# Designing a minibinder against a DUF3126 family protein

This site posed a problem of mixed chemistry: a binder had to cover exposed hydrophobic strand residues while accommodating the many carboxylates around them. The target was a DUF3126 family protein from Candidatus Puniceispirillum sp., and the binder had 91 residues. All structures and binding effects described here were inferred by computation, not observed.

Target sequence: MNASETAKVQRYLRQRFGNNKLSIARRENKEDSADLMLEDEFIGVVFQDNEDGETCYHVQISILEEDLEDIV

Starting binder: MSVLDRALEVFLEFARIFRSKGIEATVTRESDGSVTRDIIAYIDPKTGKRIDFEATVDASLSEAEKRRRLELEERGLKRLLAIALFLLRNQ

Here is the predicted structure of the unmutated complex.
């Protein structure tokens, strides 16, 4: 994912979920994926999918049982 | 044991767990004397693509903040493993 694609997806997620603390972190030499962050916490992965000549993005968030225990 | 030693040990432990599930994984540490970066990378066996996760520890952080960062890091590694295993099952 290039910088432009990352910025667009980040803006969409922030807007759609109403949360400006969401961010997408790219690492150097990662082409098809990026980290989904909430402030400084890694919560999931964003995958770019280019199958069939069209581009879409998949967001995979793992929710651990201990994450549920943290809910007030 | 120092927080930096424990942080590396956690990354190495998760690499062993990945390997026990048939997922090739490597751990790399990079340091410039003030900031240390630990990187775990695994290879998606279906696509051959590298997926990685990194954590950094700034030597200037307090001991308490270093421990907090270690806790977040360990939970992040658990999430990464869960994603990898889910994708592996759905190949």
């Amino acid at each position: 994912m290039n910088a432009s694609e990352t910025a667009k997806v980040q803006r969409y997620l922030r807007q759609r979920f109403g949360n400006n603390k969401l961010s997408i972190a790219r690492r150097e030499n990662k082409e098809d994926s990026a980290d989904l962050m909430l402030e400084d916490e890694f919560i999931g992965v964003v995958f770019q999918d280019n199958e069939d000549g069209e581009t879409c993005y998949h967001v995979q968030i793992s929710i651990l049982e201990e994450d549920l225990e943290d809910i007030v | 044991m120092s927080v930096l030693d424990r942080a590396l040990e956690v990354f190495l432990e998760f690499a062993r767990i990945f390997r026990s599930k048939g997922i090739e994984a490597t751990v790399t540490r990079e340091s410039d004397g003030s900031v240390t970066r630990d990187i775990i990378a695994y290879i998606d066996p279906k696509t051959g693509k590298r997926i990685d996760f990194e954590a950094t520890v700034d030597a200037s952080l307090s001991e308490a903040e270093k421990r907090r960062r270690l806790e977040l890091e360990e939970r992040g590694l658990k999430r990464l493993l869960a994603i990898a295993l889910f994708l592996l099952r759905n190949q």

The binder faced the target with its third strand and second helix. Each step made substitutions in the parent sequence, meaning the best binder up to that point, and was compared with it.

## Step 1

A to S at position 64 and G to A at position 76 altered the second helix. A64 had no lasting target contact, and G76 grazed the target's F42. Predicted affinity was essentially unchanged, so the parent sequence stayed. The new methyl at 76 rested on F42, apparently tolerated without benefit, while S64 made no contact.

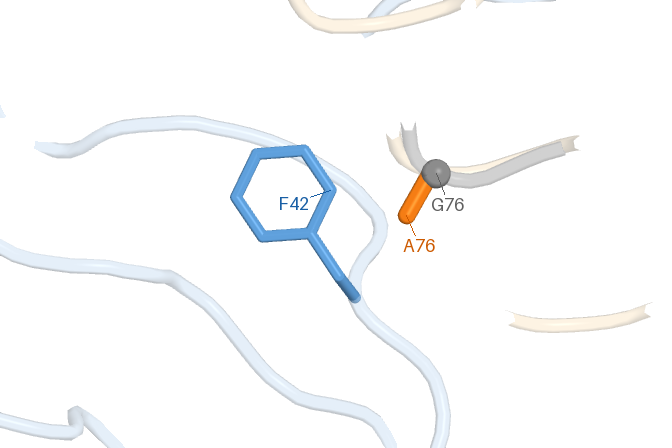
G to A at position 76 near the target's F42, with the old side chain gray, the new one orange and target residues blue. Throughout, dashed lines are the polar contacts of just the one model drawn; some don't hold up in repeat predictions, and the text doesn't count them.

## Step 2

D to Y at position 52 replaced a third-strand residue whose backbone hydrogen-bonded to the target's R27. R to W at position 79 removed a helical arginine that paired with the target's E41 and D67, hydrogen-bonded to the F42 backbone and lay against I43, S62 and L64. Predicted affinity fell sharply. No reliable binding arrangement emerged, perhaps because tryptophan cannot supply arginine's charge, though Y52 may have contributed.

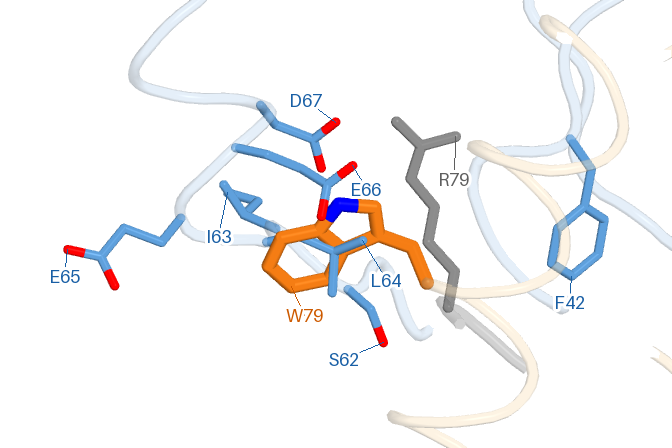
R to W at position 79, overlaid on the earlier pose near the target's F42, L64 and D67.

## Step 3

E to D at position 54 shortened a strand residue salt-bridged to the target's R27, while R to F at position 79 again replaced the arginine between E41 and D67. The variant scored below the parent sequence. Its placement was uncertain, and either reduced reach or lost charge could have been responsible.

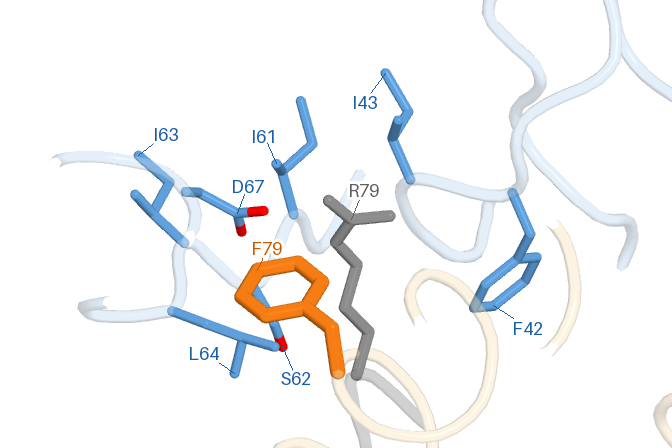
R to F at position 79, overlaid on the earlier pose near the target's F42, I43 and D67.

## Step 4

D to E at position 52 lengthened the residue backbone-bonded to the target's R27, and A to L at position 82 enlarged a helical residue that brushed the target's S62. Predicted affinity decreased. Without a dependable model of the complex, crowding by leucine remained only a guess.

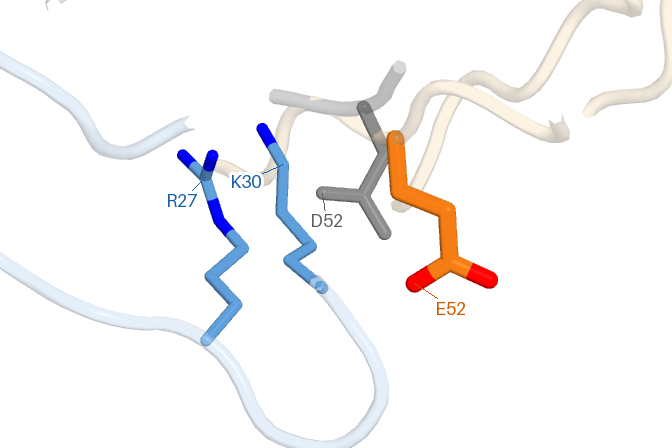
D to E at position 52, overlaid on the earlier pose near the target's R27 and K30.

## Step 5

R to D at position 75 and R to Y at position 79 replaced helical arginines, the first paired with the target's E66, D67 and D70, the second with E41 and D67. Together they were predicted to diminish binding greatly. The binder found no settled position, plausibly because attraction to this acidic patch had become repulsion.

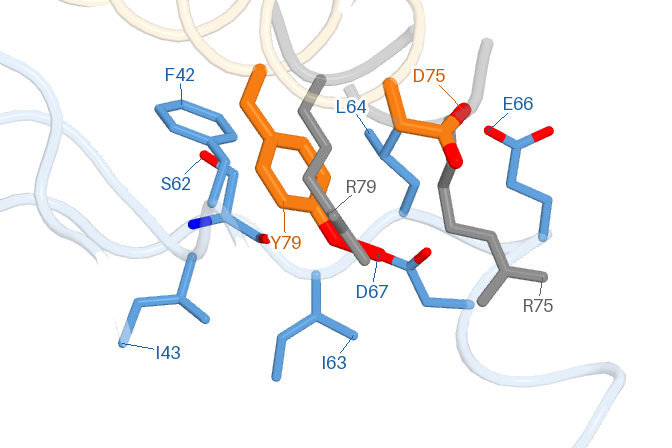
R to D at position 75 and R to Y at position 79, near the target's E66 and D67.

## Step 6

R to I at position 37 and D to K at position 44 changed second-strand residues, neither in regular contact with the target. Predicted affinity rose substantially, and this became the parent sequence. K44 formed a salt bridge with the target's E51, while I37 made no contact. The binder's I43 also reached the target's F47, and its K49 bonded to the Q48 backbone, although D52 and R79 lost some contacts. Charge reversal beside an acidic loop was a plausible cause, but the substitutions were not tested separately.

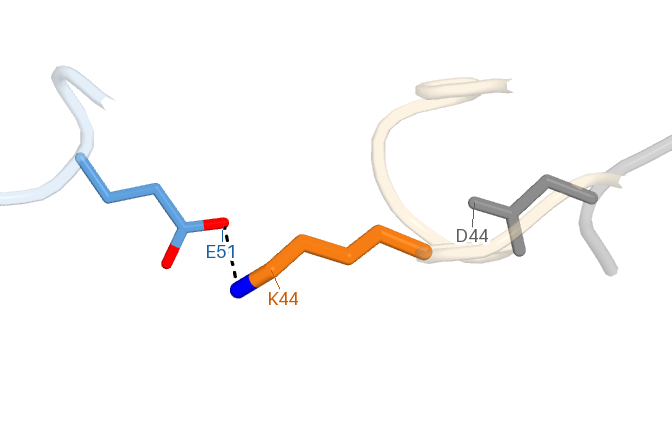
D to K at position 44 beside the target's E51, with the old binder overlaid on the new pose.

## Step 7

A to G at position 59 changed a loop residue away from the interface, and G to A at position 76 revisited the glycine skimming the target's F42. Predicted affinity held level, and neither was kept. A76 again sat against F42, to no evident advantage.

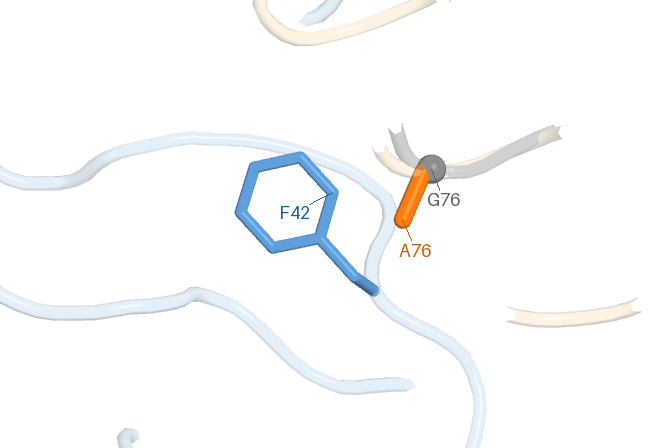
G to A at position 76 beside the target's F42.

## Step 8

I to W at position 43 and F to N at position 53 replaced strand residues resting on the target's F47 and F42, respectively. The variant was far inferior by the score. It could not be placed with confidence; asparagine probably covered F42 poorly, and tryptophan may have been too bulky.

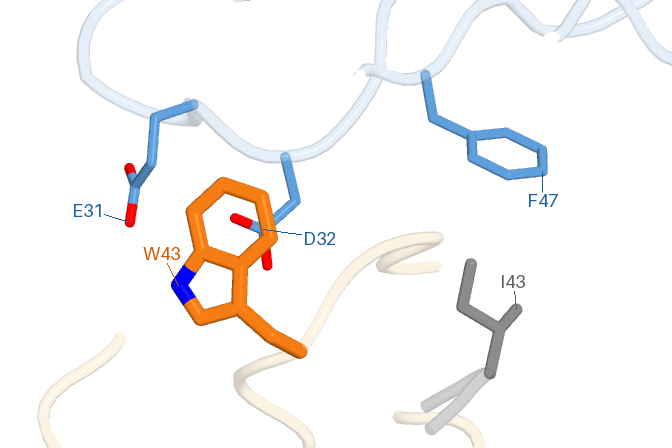
I to W at position 43, overlaid on the earlier pose near the target's E31, D32 and F47.

## Step 9

F to H at position 53 and L to H at position 72 replaced hydrophobic residues lying against the target's F42 and E41, respectively. Predicted affinity fell. H53 still met F42 and hydrogen-bonded to the target's D35, but H72 only brushed D40, and the binder's R68 lost its salt bridge there. The new polar bond apparently did not repay the weaker packing.

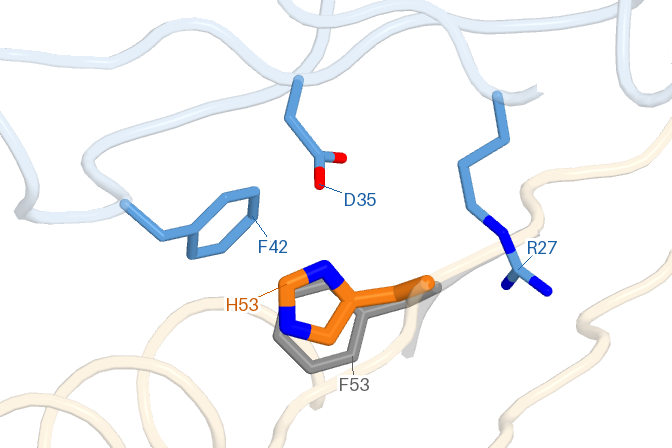
F to H at position 53 among the target's R27, D35 and F42.

## Step 10

T to G at position 47 changed a loop residue just touching the target's E51, and F to D at position 53 replaced the ring against its F42. Predicted affinity decreased steeply. No trustworthy pose was found. An acid beside the target's F42 and D35 seemed a poor match, though glycine may also have loosened the loop.

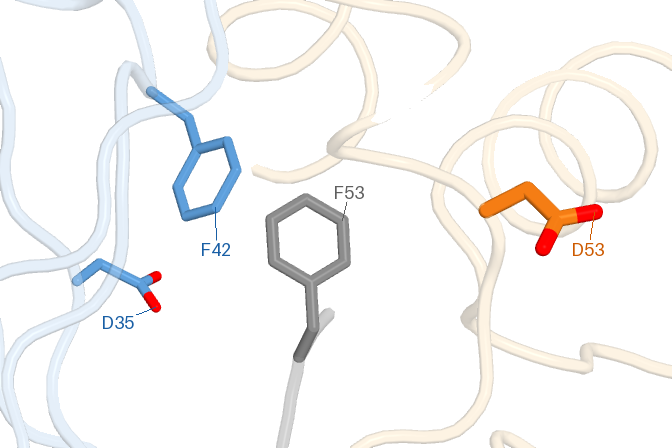
F to D at position 53, overlaid on the earlier pose near the target's D35 and F42.

## Step 11

K to R at position 44 exchanged the partner of the target's E51. K to N at position 49 shortened a third-strand lysine that contacted the target's D32 and Q48 backbone. The pair scored below the parent sequence. R44 bridged to the target's D49 and E51, whereas N49 scarcely reached D32 or Q48, making it the likelier cause.

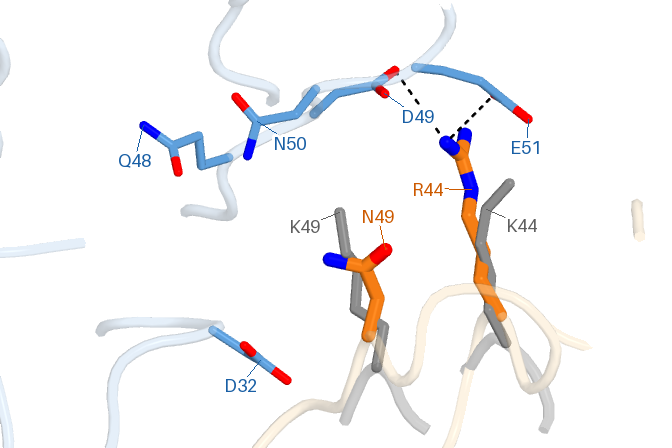
K to R at position 44 and K to N at position 49, near the target's D32, Q48, D49 and E51.

## Step 12

K to N at position 49 again replaced the contact with the target's D32 and Q48, now alongside R to K at position 75, which faced its L64, E66, D67 and D70. These were predicted to diminish binding. N49 again fell short. K75 retained salt bridges to D67 and D70 but lost the E66 bridge and L64 packing, suggesting that charge alone did not replace arginine's broad reach.

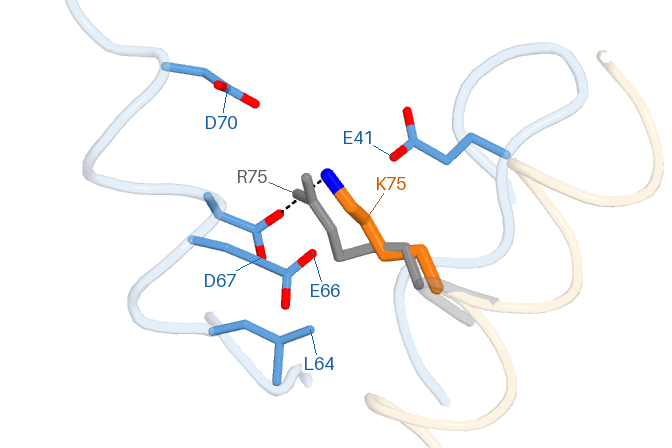
R to K at position 75 near the target's L64, E66, D67 and D70.

## Step 13

E to I at position 74 and L to R at position 88 changed second-helix residues with no persistent target contact. Predicted affinity increased, and both entered the parent sequence. Neither new residue engaged the target, though the binder's R79 and I83 gained packing on F42 and its I43 left F47. The contacts offered no direct explanation; a more positive net charge may have suited the acidic target.

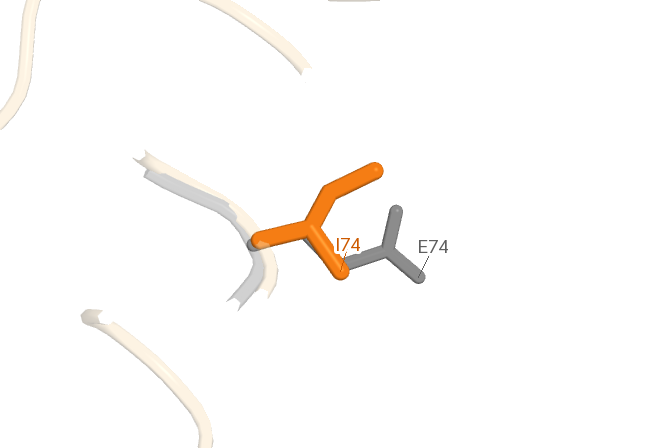
E to I at position 74, with no target residue close enough to draw.

## Step 14

R to L at position 50 and I to M at position 51 altered the third strand, where R50 bonded through its backbone to the target's D32 and I51 lay on V45. The result was inferior by the score. M51 kept the V45 contact, but L50 only skimmed the target's E31 and S33. Losing the hydrogen bond and a positive charge beside this acidic loop may have mattered.

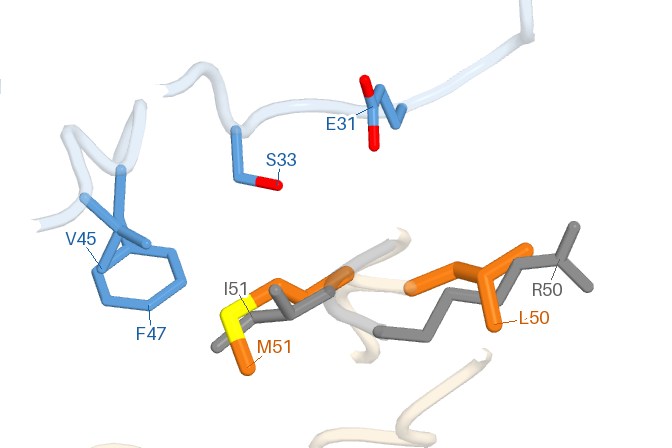
R to L at position 50 and I to M at position 51, near the target's E31, S33, V45 and F47.

## Step 15

I to M at position 37 changed a strand residue outside the interface, and G to A at position 76 again enlarged the glycine beside the target's F42. The variant scored about level with the parent sequence, which was retained. A76 met F42 as before, and M37 stayed clear of the target, suggesting that isoleucine was not uniquely required.

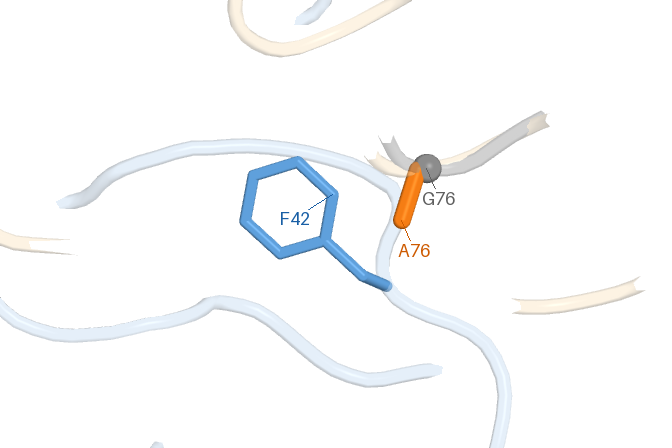
G to A at position 76 next to the target's F42.

## Step 16

R to Y at position 75 replaced the helical partner of the target's E66, D67 and D70, and L to R at position 80 replaced a leucine on its F42. Predicted affinity dropped. R80 kept that contact and paired with the target's D35, but Y75 merely lay against E66, and the binder's R50 and E54 lost backbone bonds. The added salt bridge apparently could not offset these losses.

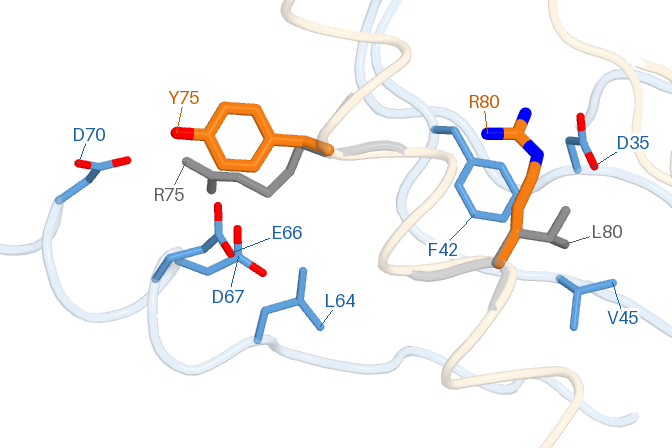
R to Y at position 75 and L to R at position 80, near the target's D35, F42, E66, D67 and D70.

## Step 17

R to V at position 68 replaced a helical residue salt-bridged to the target's D40, and F to Y at position 86 added a hydroxyl to the ring against its Q60. This variant scored below the parent sequence. Y86 stayed on Q60 while V68 lost contact, pointing tentatively to the missing salt bridge.

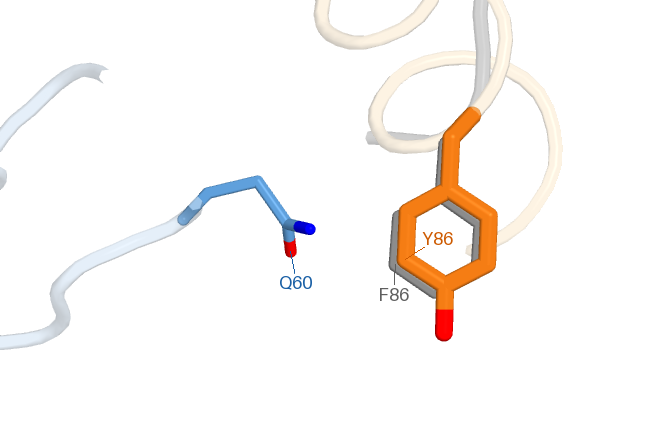
F to Y at position 86 beside the target's Q60.

## Step 18

E to D at position 54 shortened a residue packed against and backbone-bonded to the target's R27, and G to N at position 76 enlarged the glycine bordering its F42. Predicted affinity fell markedly. D54 formed a salt bridge with R27 in place of those contacts, and N76 pressed on F42. The binder's R69 lost its hold on the target's D40, and K78 left L64. Asparagine may have displaced the helix where alanine fitted, but D54 could also have contributed.

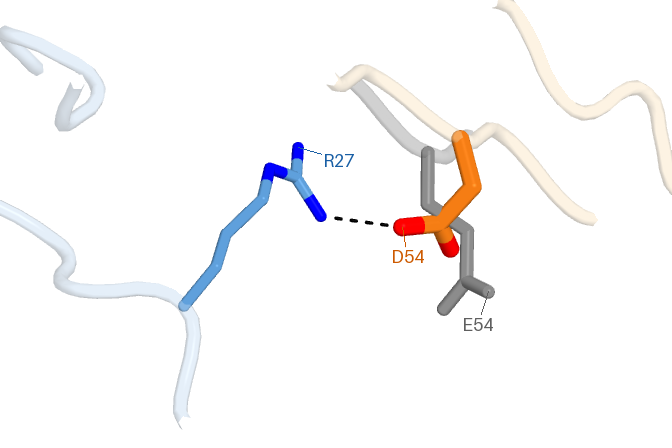
E to D at position 54 beside the target's R27.

## What the predictions favored

The best design came from step 13 and carried I37, K44, I74 and R88. Its predicted affinity was far above the starting binder's, with a confidently modelled interface.

Final binder: MSVLDRALEVFLEFARIFRSKGIEATVTRESDGSVTIDIIAYIKPKTGKRIDFEATVDASLSEAEKRRRLELEIRGLKRLLAIALFLRRNQ

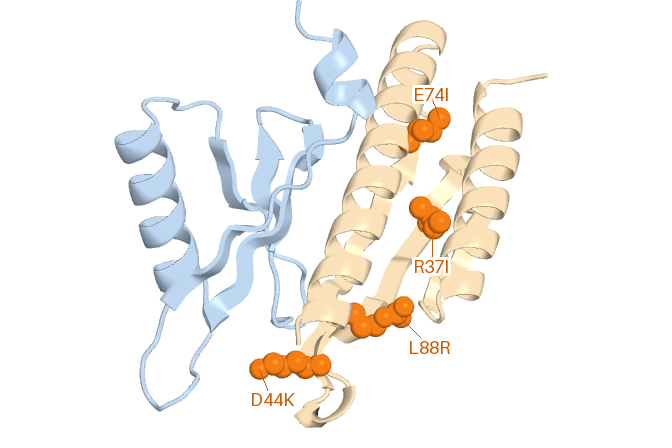
The final complex, with the target pale blue, the binder pale orange and side chains differing from the start as orange spheres.

The predictions favored a hydrophobic center, with the binder's I51, F53, L80, I83 and L87 covering the target's F42, V45 and F47. Around it they favored long, positive side chains: R75 and R79 at the target's E41, E66, D67 and D70, R68 and R69 at D40, K44 at E51, and K49 and R50 near D32. The binder's D52 and E54 added backbone bonds to the target's R27, and glycine or alanine suited position 76.

The predictions disfavored variants with aromatics at 79, anything tried in place of arginine at 75, polar residues at 53, asparagine at 49 or 76, or aspartate at 54. Because substitutions came in pairs, each preference remained an inference, but new polar contacts generally did not make up for disturbing existing ones.